Minibinder variants against phosphopantetheine adenylyltransferase

The target was phosphopantetheine adenylyltransferase from Eubacteriales.

Target sequence: METKALYAGSFDPITIGHLDLIKRASKLHKELVVGIIRNPNKSAMLLPEERKQLIEKAVAPLKNVSVDIFEGLLADYVNSHGFNVVIRGLRTTSDFDSEIQMAQMNASLFSDNVEIVFLMTDPKFSFVSSSMIKEVHDLGGDVGDLVPKCVLEYLDNKKKENKKKTGR

Starting binder: NERARRRIRDAIGFIKWHIKLLRMVVRKYKNGEAPIEQAIRLTRLVIEELEDIVRFLEEVLEELEAEQ

Backbone model:
Amino acid sequence: METKALYAGSFDPITIGHLDLIKRASKLHKELVVGIIRNPNKSAMLLPEERKQLIEKAVAPLKNVSVDIFEGLLADYVNSHGFNVVIRGLRTTSDFDSEIQMAQMNASLFSDNVEIVFLMTDPKFSFVSSSMIKEVHDLGGDVGDLVPKCVLEYLDNKKKENKKKTGR
Amino acid sequence: NERARRRIRDAIGFIKWHIKLLRMVVRKYKNGEAPIEQAIRLTRLVIEELEDIVRFLEEVLEELEAEQ
């Protein structure tokens, strides 16, 4: 069966944990779309277009993976773009009952041919969030083992450019 | 149990990483290199992640006790 899967998130920034899940999901489906949720009510470190470019670079070796930006209700995007599968990562530390309830609420809005599939996150990637990465990098800490190399290079260069603007 | 040992080893590594991070936060704050609000946010994030590691280790312990 040929399936089109969506893995949606903010990815601000994409982490090694996200990339691991994307790689594993890409082996299970004919097509995988990494969907960047544009949320106008949230402050973000990276613009959606910056996130798209970085994710595209990180997943370039994966021939069946593409990246898209969307806004509005997840179900509207899913129903209008021909997805059969919506992938959620499940951390070993997650509240499983809460994750199922959230998935059931979303599924009530999906077309009948759409299934939610959980993929377990490898525990070695489970304990550092994008929020932590943002704060550590801002403070001058080393996040090189936690993000794809292209992301680290981009964040380092962006910080260097900000110093030039404020410090000359 | 090789699986349990690997999971414990991973948890120890992350605890050490968070300790190193907190030492950096304290140093940066003392040196005037970090605003108090940022130090507080980072500390709260570390607490949340350490609580997750504790729950993870509790699950590993339950598995080991069940196997006897």

However plausible, the structures and binding effects below were computed and not measured.

Round 1 made the mutations F14Y and E67M in the starting binder. Phe14, in the first helix, lay against target Lys124, Phe127 and Val128, while Glu67, in the second, had no lasting contact. In summary, predicted binding showed no clear change, and the starting design remained the current lead. Tyr14 kept its neighbours and added a hydrogen bond to the target's Lys124 backbone, and Met67 stayed clear of the interface. Binder Glu49 traded its hydrogen bonds to target Ser129 for a salt bridge with target Arg91, so gains and losses may have cancelled.

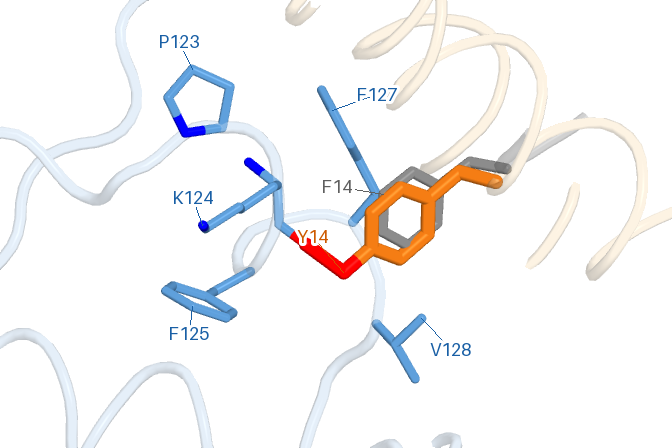
F14Y, with the old side chain in gray, the new one in orange, and target residues including Lys124, Phe127 and Val128 in blue. The close-ups each come from a single predicted structure, whose polar contacts are dashed; the description keeps to bonds found in a majority of the models.

Round 2 tried W17Y in the first helix, where Trp17 rested on target Val128, Met132 and Leu146. Per the model, this probably did not alter affinity, and it was not kept. The smaller Tyr17 only grazed target Asp142 and Leu146. Elsewhere, binder His18 reached target Met132 and binder Leu42 reached target Val136, which may have made up for the lost packing.

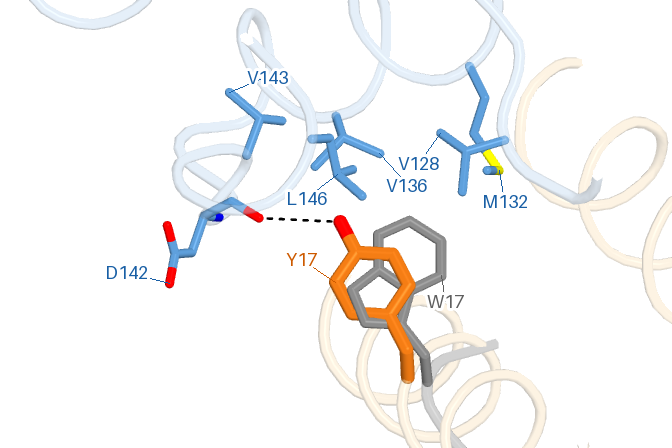
W17Y among target Val128, Met132, Asp142 and Leu146.

Round 3 combined L42H and L45T in the second helix. Leu42 had touched target Glu135 and Leu139, and Leu45 had touched target Ser131 and Met132. Basically, the pair pushed predicted binding downward and was dropped. The complex could not be modelled reliably, so the new contacts were unknown. Replacing both leucines with more polar residues plausibly weakened a hydrophobic patch, although their effects could not be separated.

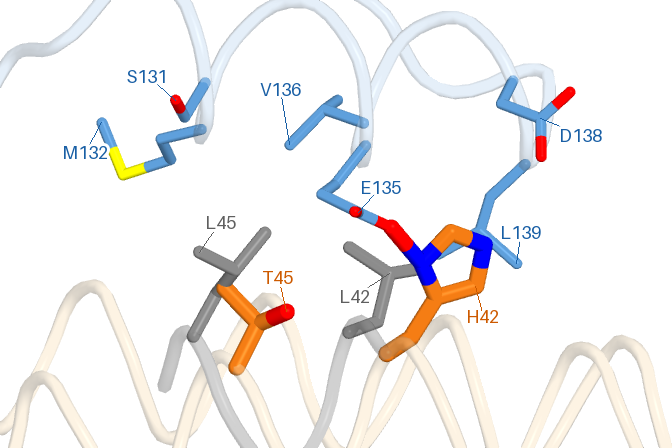
L42H and L45T beside target Ser131, Met132, Glu135 and Leu139.

Round 4 made L42R alone, changing the leucine next to target Glu135 and Leu139. The direction of predicted binding was downward, and Leu42 stayed. No dependable structure emerged. Arginine might in principle pair with the target's glutamate, but the cost of partly burying a charge beside nonpolar side chains may have been greater than any such benefit.

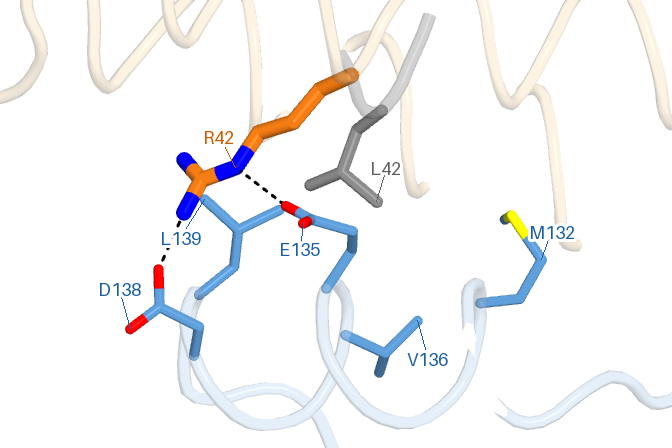
L42R with target Met132, Glu135, Asp138 and Leu139.

Round 5 introduced R41T in the second helix, where Arg41 formed a salt bridge with target Glu135. Per the model, the mutation probably lowered affinity, and it was set aside. The binder's placement was uncertain, but threonine is short and uncharged, which made loss of the salt bridge the likely cause.

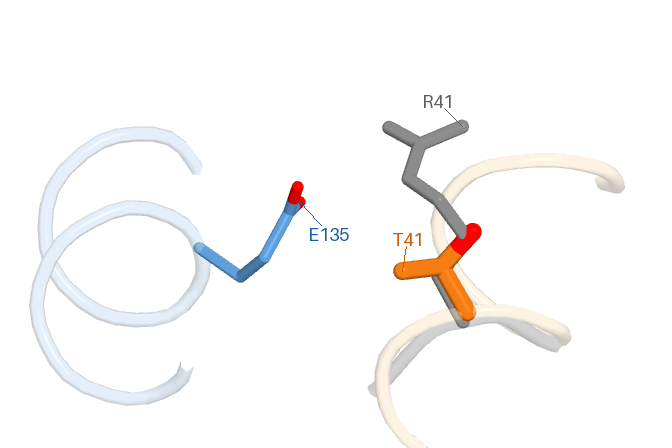
R41T opposite target Glu135.

Round 6 paired W17I with K28D, both in the first helix. Trp17 had covered target Val128, Met132 and Leu146, and Lys28 had leaned on target Leu139. In essence, the pair drove predicted binding down, and the current lead was unchanged. There was no trustworthy structure to inspect. Isoleucine offers less surface than an aromatic ring, and aspartate brings negative charge toward an acidic stretch of the target, so either could have contributed.

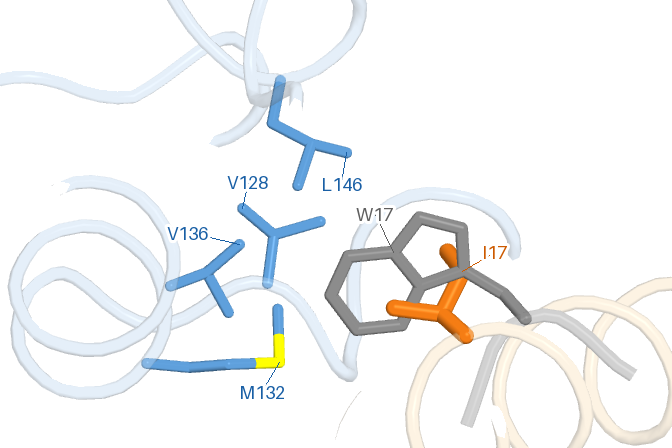
W17I among target Val128, Met132, Val136 and Leu146.

Round 7 tested L42K, again at the leucine touching target Glu135 and Leu139. In summary, computed binding moved downward, and the mutation was discarded. The model settled on no clear arrangement. As with arginine, a flexible side chain with a charged tip was probably a poor substitute for compact hydrophobic packing.

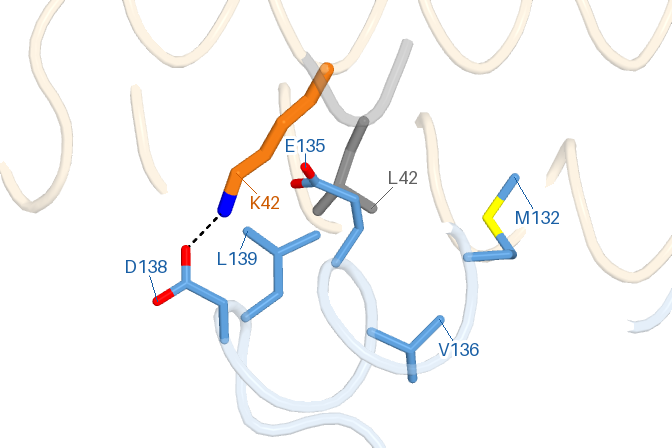
L42K with target Met132, Glu135, Asp138 and Leu139.

Round 8 made D52N in the second helix. Asp52 had formed a salt bridge with target Arg91 and lain against target Thr93 and Phe127. Per the model, the mutation probably boosted affinity, and this variant became the current lead. Asn52 kept the packing but lost the salt bridge, and binder Glu49 lost its hydrogen bonds to target Ser129. Meanwhile, binder His18 met target Phe127 and Met132 and hydrogen-bonded to the Phe127 backbone. A neutral amide may have been easier to bury beside the aromatic ring, and the new histidine contacts may also have helped.

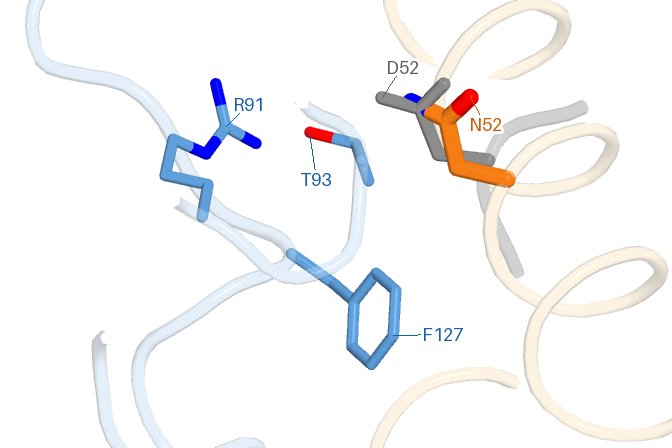
D52N near target Arg91, Thr93 and Phe127.

Round 9 added R55N to the lead carrying Asn52. Arg55, in the second helix, had only brushed target Thr93. Basically, the mutation left predicted binding where it was, and it was not carried forward. Asn55 made no persistent contact, suggesting that the arginine's glancing touch had been worth little.

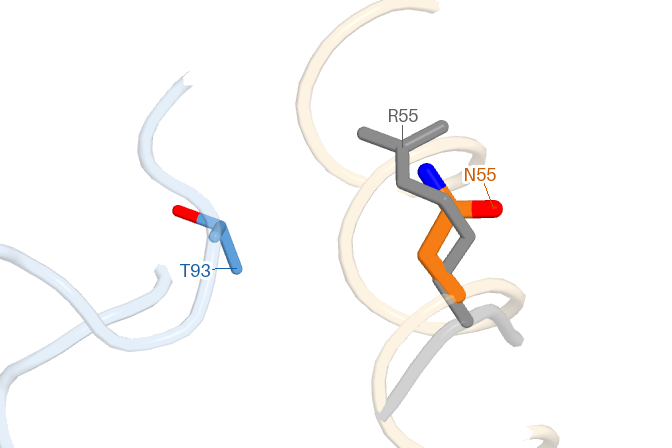
R55N near target Thr93.

Round 10 tried L42F, at the leucine facing target Glu135 and Leu139. The direction of predicted binding was steeply downward, and the current lead stood. No reliable complex was obtained. Since phenylalanine is also hydrophobic, the likely problem was shape, with a broad, rigid ring failing to fit where leucine had met the target's helix.

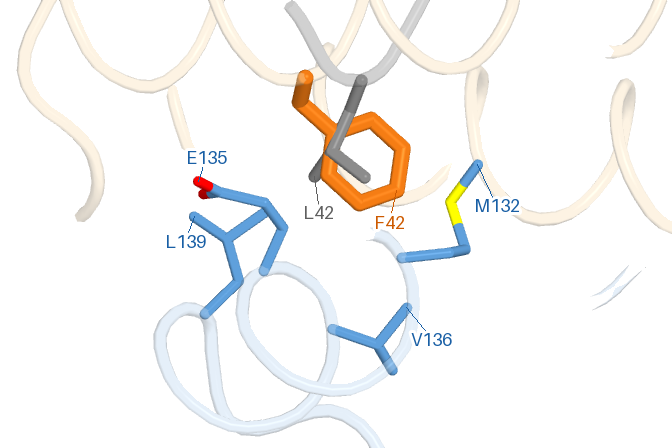
L42F beside target Met132, Glu135, Val136 and Leu139.

Round 11 combined Q38K and L42Y. Gln38, early in the second helix, had hydrogen-bonded to target Glu135 and Asp138 and, like Leu42, bordered target Leu139. Per the model, the pair probably lowered affinity greatly, and neither mutation was kept. The binding geometry was left unresolved. Tyrosine may have crowded the site as phenylalanine seemed to, and lysine may have disrupted the glutamine's hydrogen bonds, but neither was tested alone.

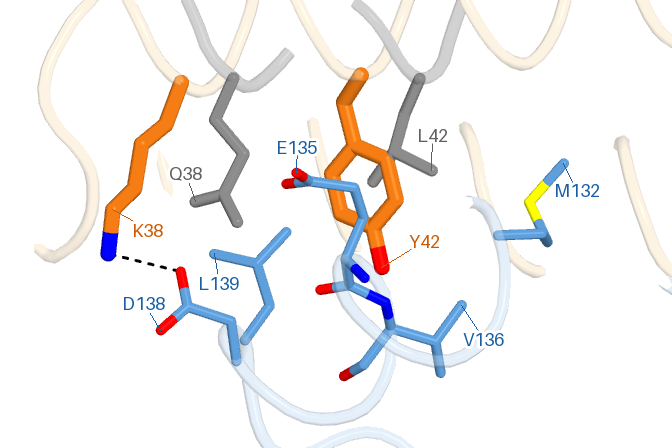
L42Y and Q38K with target Glu135, Val136, Asp138 and Leu139.

Round 12 made W17Y and L21V, a turn apart in the first helix. Trp17 had contacted target Val128, Met132 and Leu146, and Leu21 had contacted target Met132 and Val136. Basically, the pair pushed predicted binding far upward, and both joined D52N in the current lead. Tyr17 sat against target Val128 and Leu146 and hydrogen-bonded to the target's Asp142 backbone, while Val21 kept the leucine's partners. Binder Met24 and Leu42 also gained contact with target Val136, as did binder Val46 with target Met132.

The smaller side chains may have let both helices settle closer to the target. W17Y alone had been neutral in the starting design, and L21V was never tried alone, so the gain could have come from the valine or from the mutations acting together.

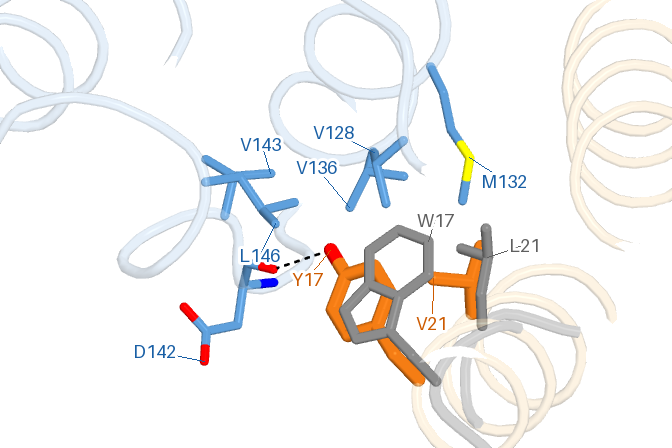
W17Y and L21V among target Val128, Met132, Val136, Asp142 and Leu146.

Round 13 tested L42M in this lead, where Leu42 touched target Glu135 and Val136. In summary, modelled binding went down, and leucine was retained. Met42 kept those neighbours and reached target Leu139, but binder His18 and Val21 both lost contact with target Met132. The longer side chain may have fitted locally while nudging the first helix out of place.

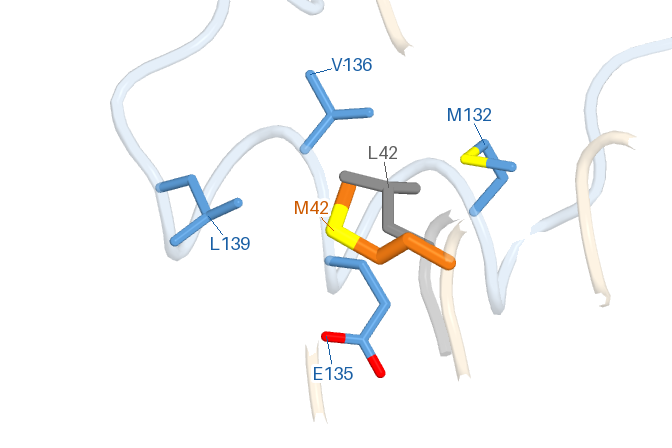
L42M beside target Met132, Glu135, Val136 and Leu139.

Round 14 paired Q38Y with E49Q in the second helix. Gln38 had hydrogen-bonded to target Glu135 and Asp138 and touched target Leu139, while Glu49 had lain against target Phe127. Per the model, the pair probably cut affinity sharply, and it was dropped. Both new residues kept the packing, but Tyr38 lacked the hydrogen bonds, and binder Val46 parted from target Met132. The missing bonds were a plausible cause, although removing the charge at position 49 could also have mattered.

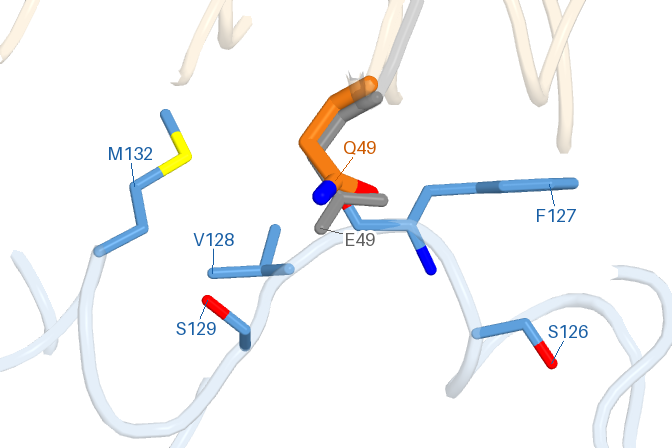
E49Q near target Phe127, Ser129 and Met132.

Round 15 made V21Y and F56M. Val21 had nestled against target Met132 and Val136, and Phe56, in the second helix, against target Pro123 and Phe127. Put simply, the pair pushed predicted binding downward and was not adopted. Tyr21 extended to target Leu146, while binder Tyr17 lost its contacts with target Val128, Asp142 and Leu146 and hydrogen-bonded to target Asp145 instead. Met56 retained only target Phe127. The new ring seemed to displace its neighbour, but thinner packing at position 56 may have shared the blame.

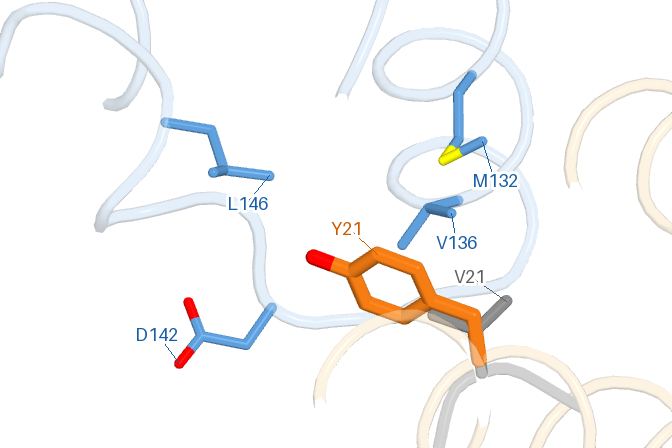
V21Y among target Met132, Val136, Asp142 and Leu146.

Round 16 introduced E59T, late in the second helix, where Glu59 hydrogen-bonded to target Thr92. Overall, predicted binding moved in neither direction, and the current lead stayed. Thr59 had no stable contact with the target. The lost bond probably contributed little, as is common at the rim of an interface, where water competes for polar groups.

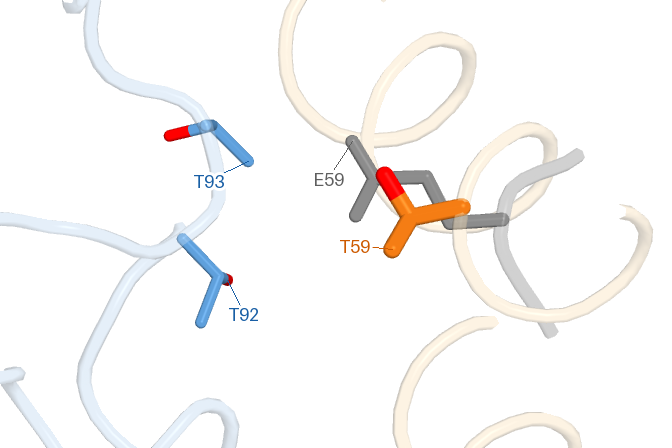
E59T near target Thr92 and Thr93.

Round 17 tried D10I in the first helix, where Asp10 only skimmed target Lys124. Per the model, the mutation probably raised affinity, and it entered the current lead. Ile10 settled against target Pro123 and Lys124. The proline ring and the lysine's hydrocarbon stem offer nonpolar surface, which likely suited isoleucine better than a carboxylate that had formed no salt bridge.

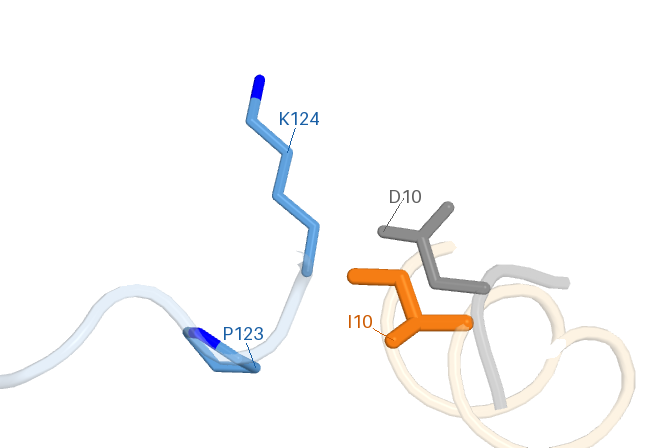
D10I beside target Pro123 and Lys124.

Round 18 made M24T in the first helix, where Met24 spanned target Val136, Leu139 and Gly141. Basically, this sent predicted binding downward, and methionine was kept. Thr24 scarcely reached target Leu139, and binder Lys28 lost its hydrogen bond to that residue's backbone. Threonine was probably too short to fill the space at the end of the target's helix.

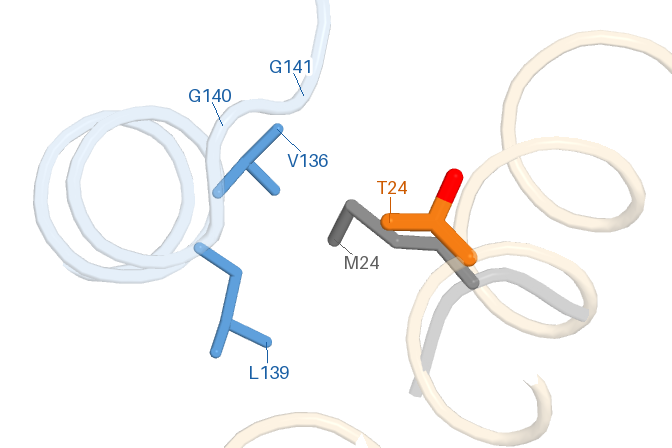
M24T with target Val136, Leu139, Gly140 and Gly141.

Round 19 tested H18F in the first helix. His18 had hydrogen-bonded to the target's Phe127 backbone and touched target Met132. In summary, predicted binding was about level, and His18 stayed. Phe18 lay against both residues but could not form the hydrogen bond. Binder Tyr17 also lost contact with target Val128, as did binder Val21 and Leu42 with target Met132, so the ring's packing may only have offset those losses.

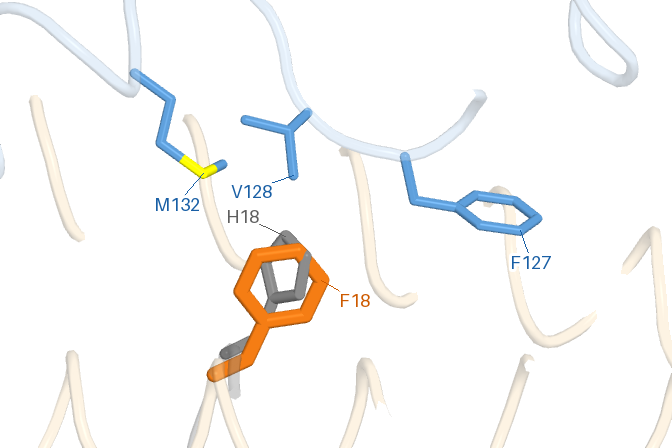
H18F beside target Phe127, Val128 and Met132.

The best design overall was the lead from round 17, carrying D10I, W17Y, L21V and D52N. It was predicted to bind far better than the starting design, and its interface was modelled with confidence.

Final binder: NERARRRIRIAIGFIKYHIKVLRMVVRKYKNGEAPIEQAIRLTRLVIEELENIVRFLEEVLEELEAEQ

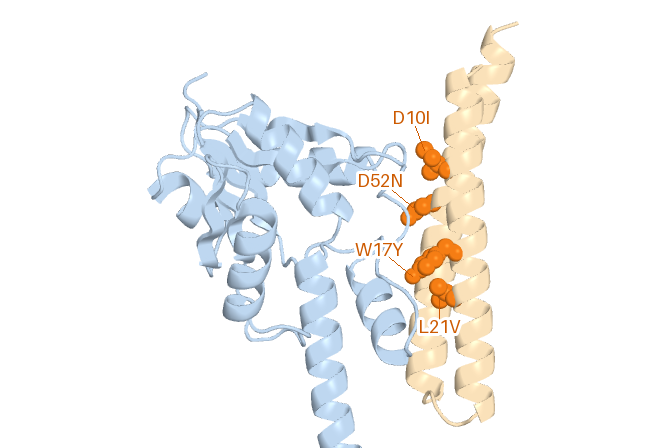
The whole final complex, with the target in pale blue, the binder in pale orange and the side chains that differ from the start as orange spheres.

Taken together, the predictions favored a closely fitted hydrophobic face bordered by specific polar contacts. Along the target loop from Pro123 to Val128, this meant nonpolar binder side chains at Ile10, Phe14, Ile53 and Phe56, and a neutral Asn52 in preference to aspartate beside target Phe127. Binder His18 and Glu49 added hydrogen bonds to the target's backbone, although phenylalanine served about as well at position 18. Around target Met132, Val136 and Leu139, the favored binder set was Tyr17 paired with a small Val21, a long Met24 and leucine at position 42, supported by Leu45 and Val46. Binder Gln38 and Arg41 supplied hydrogen bonds and a positive charge to the acidic edge formed by target Glu135 and Asp138.

The predictions argued most consistently against replacing binder Leu42, where positively charged residues, aromatic rings and even methionine all fared worse. They also disfavored shortening Met24 or Arg41 to threonine and, on the evidence of paired mutations only, replacing Gln38 or putting a large ring at position 21. The changes tried at peripheral binder positions 55, 59 and 67 made little apparent difference to predicted binding.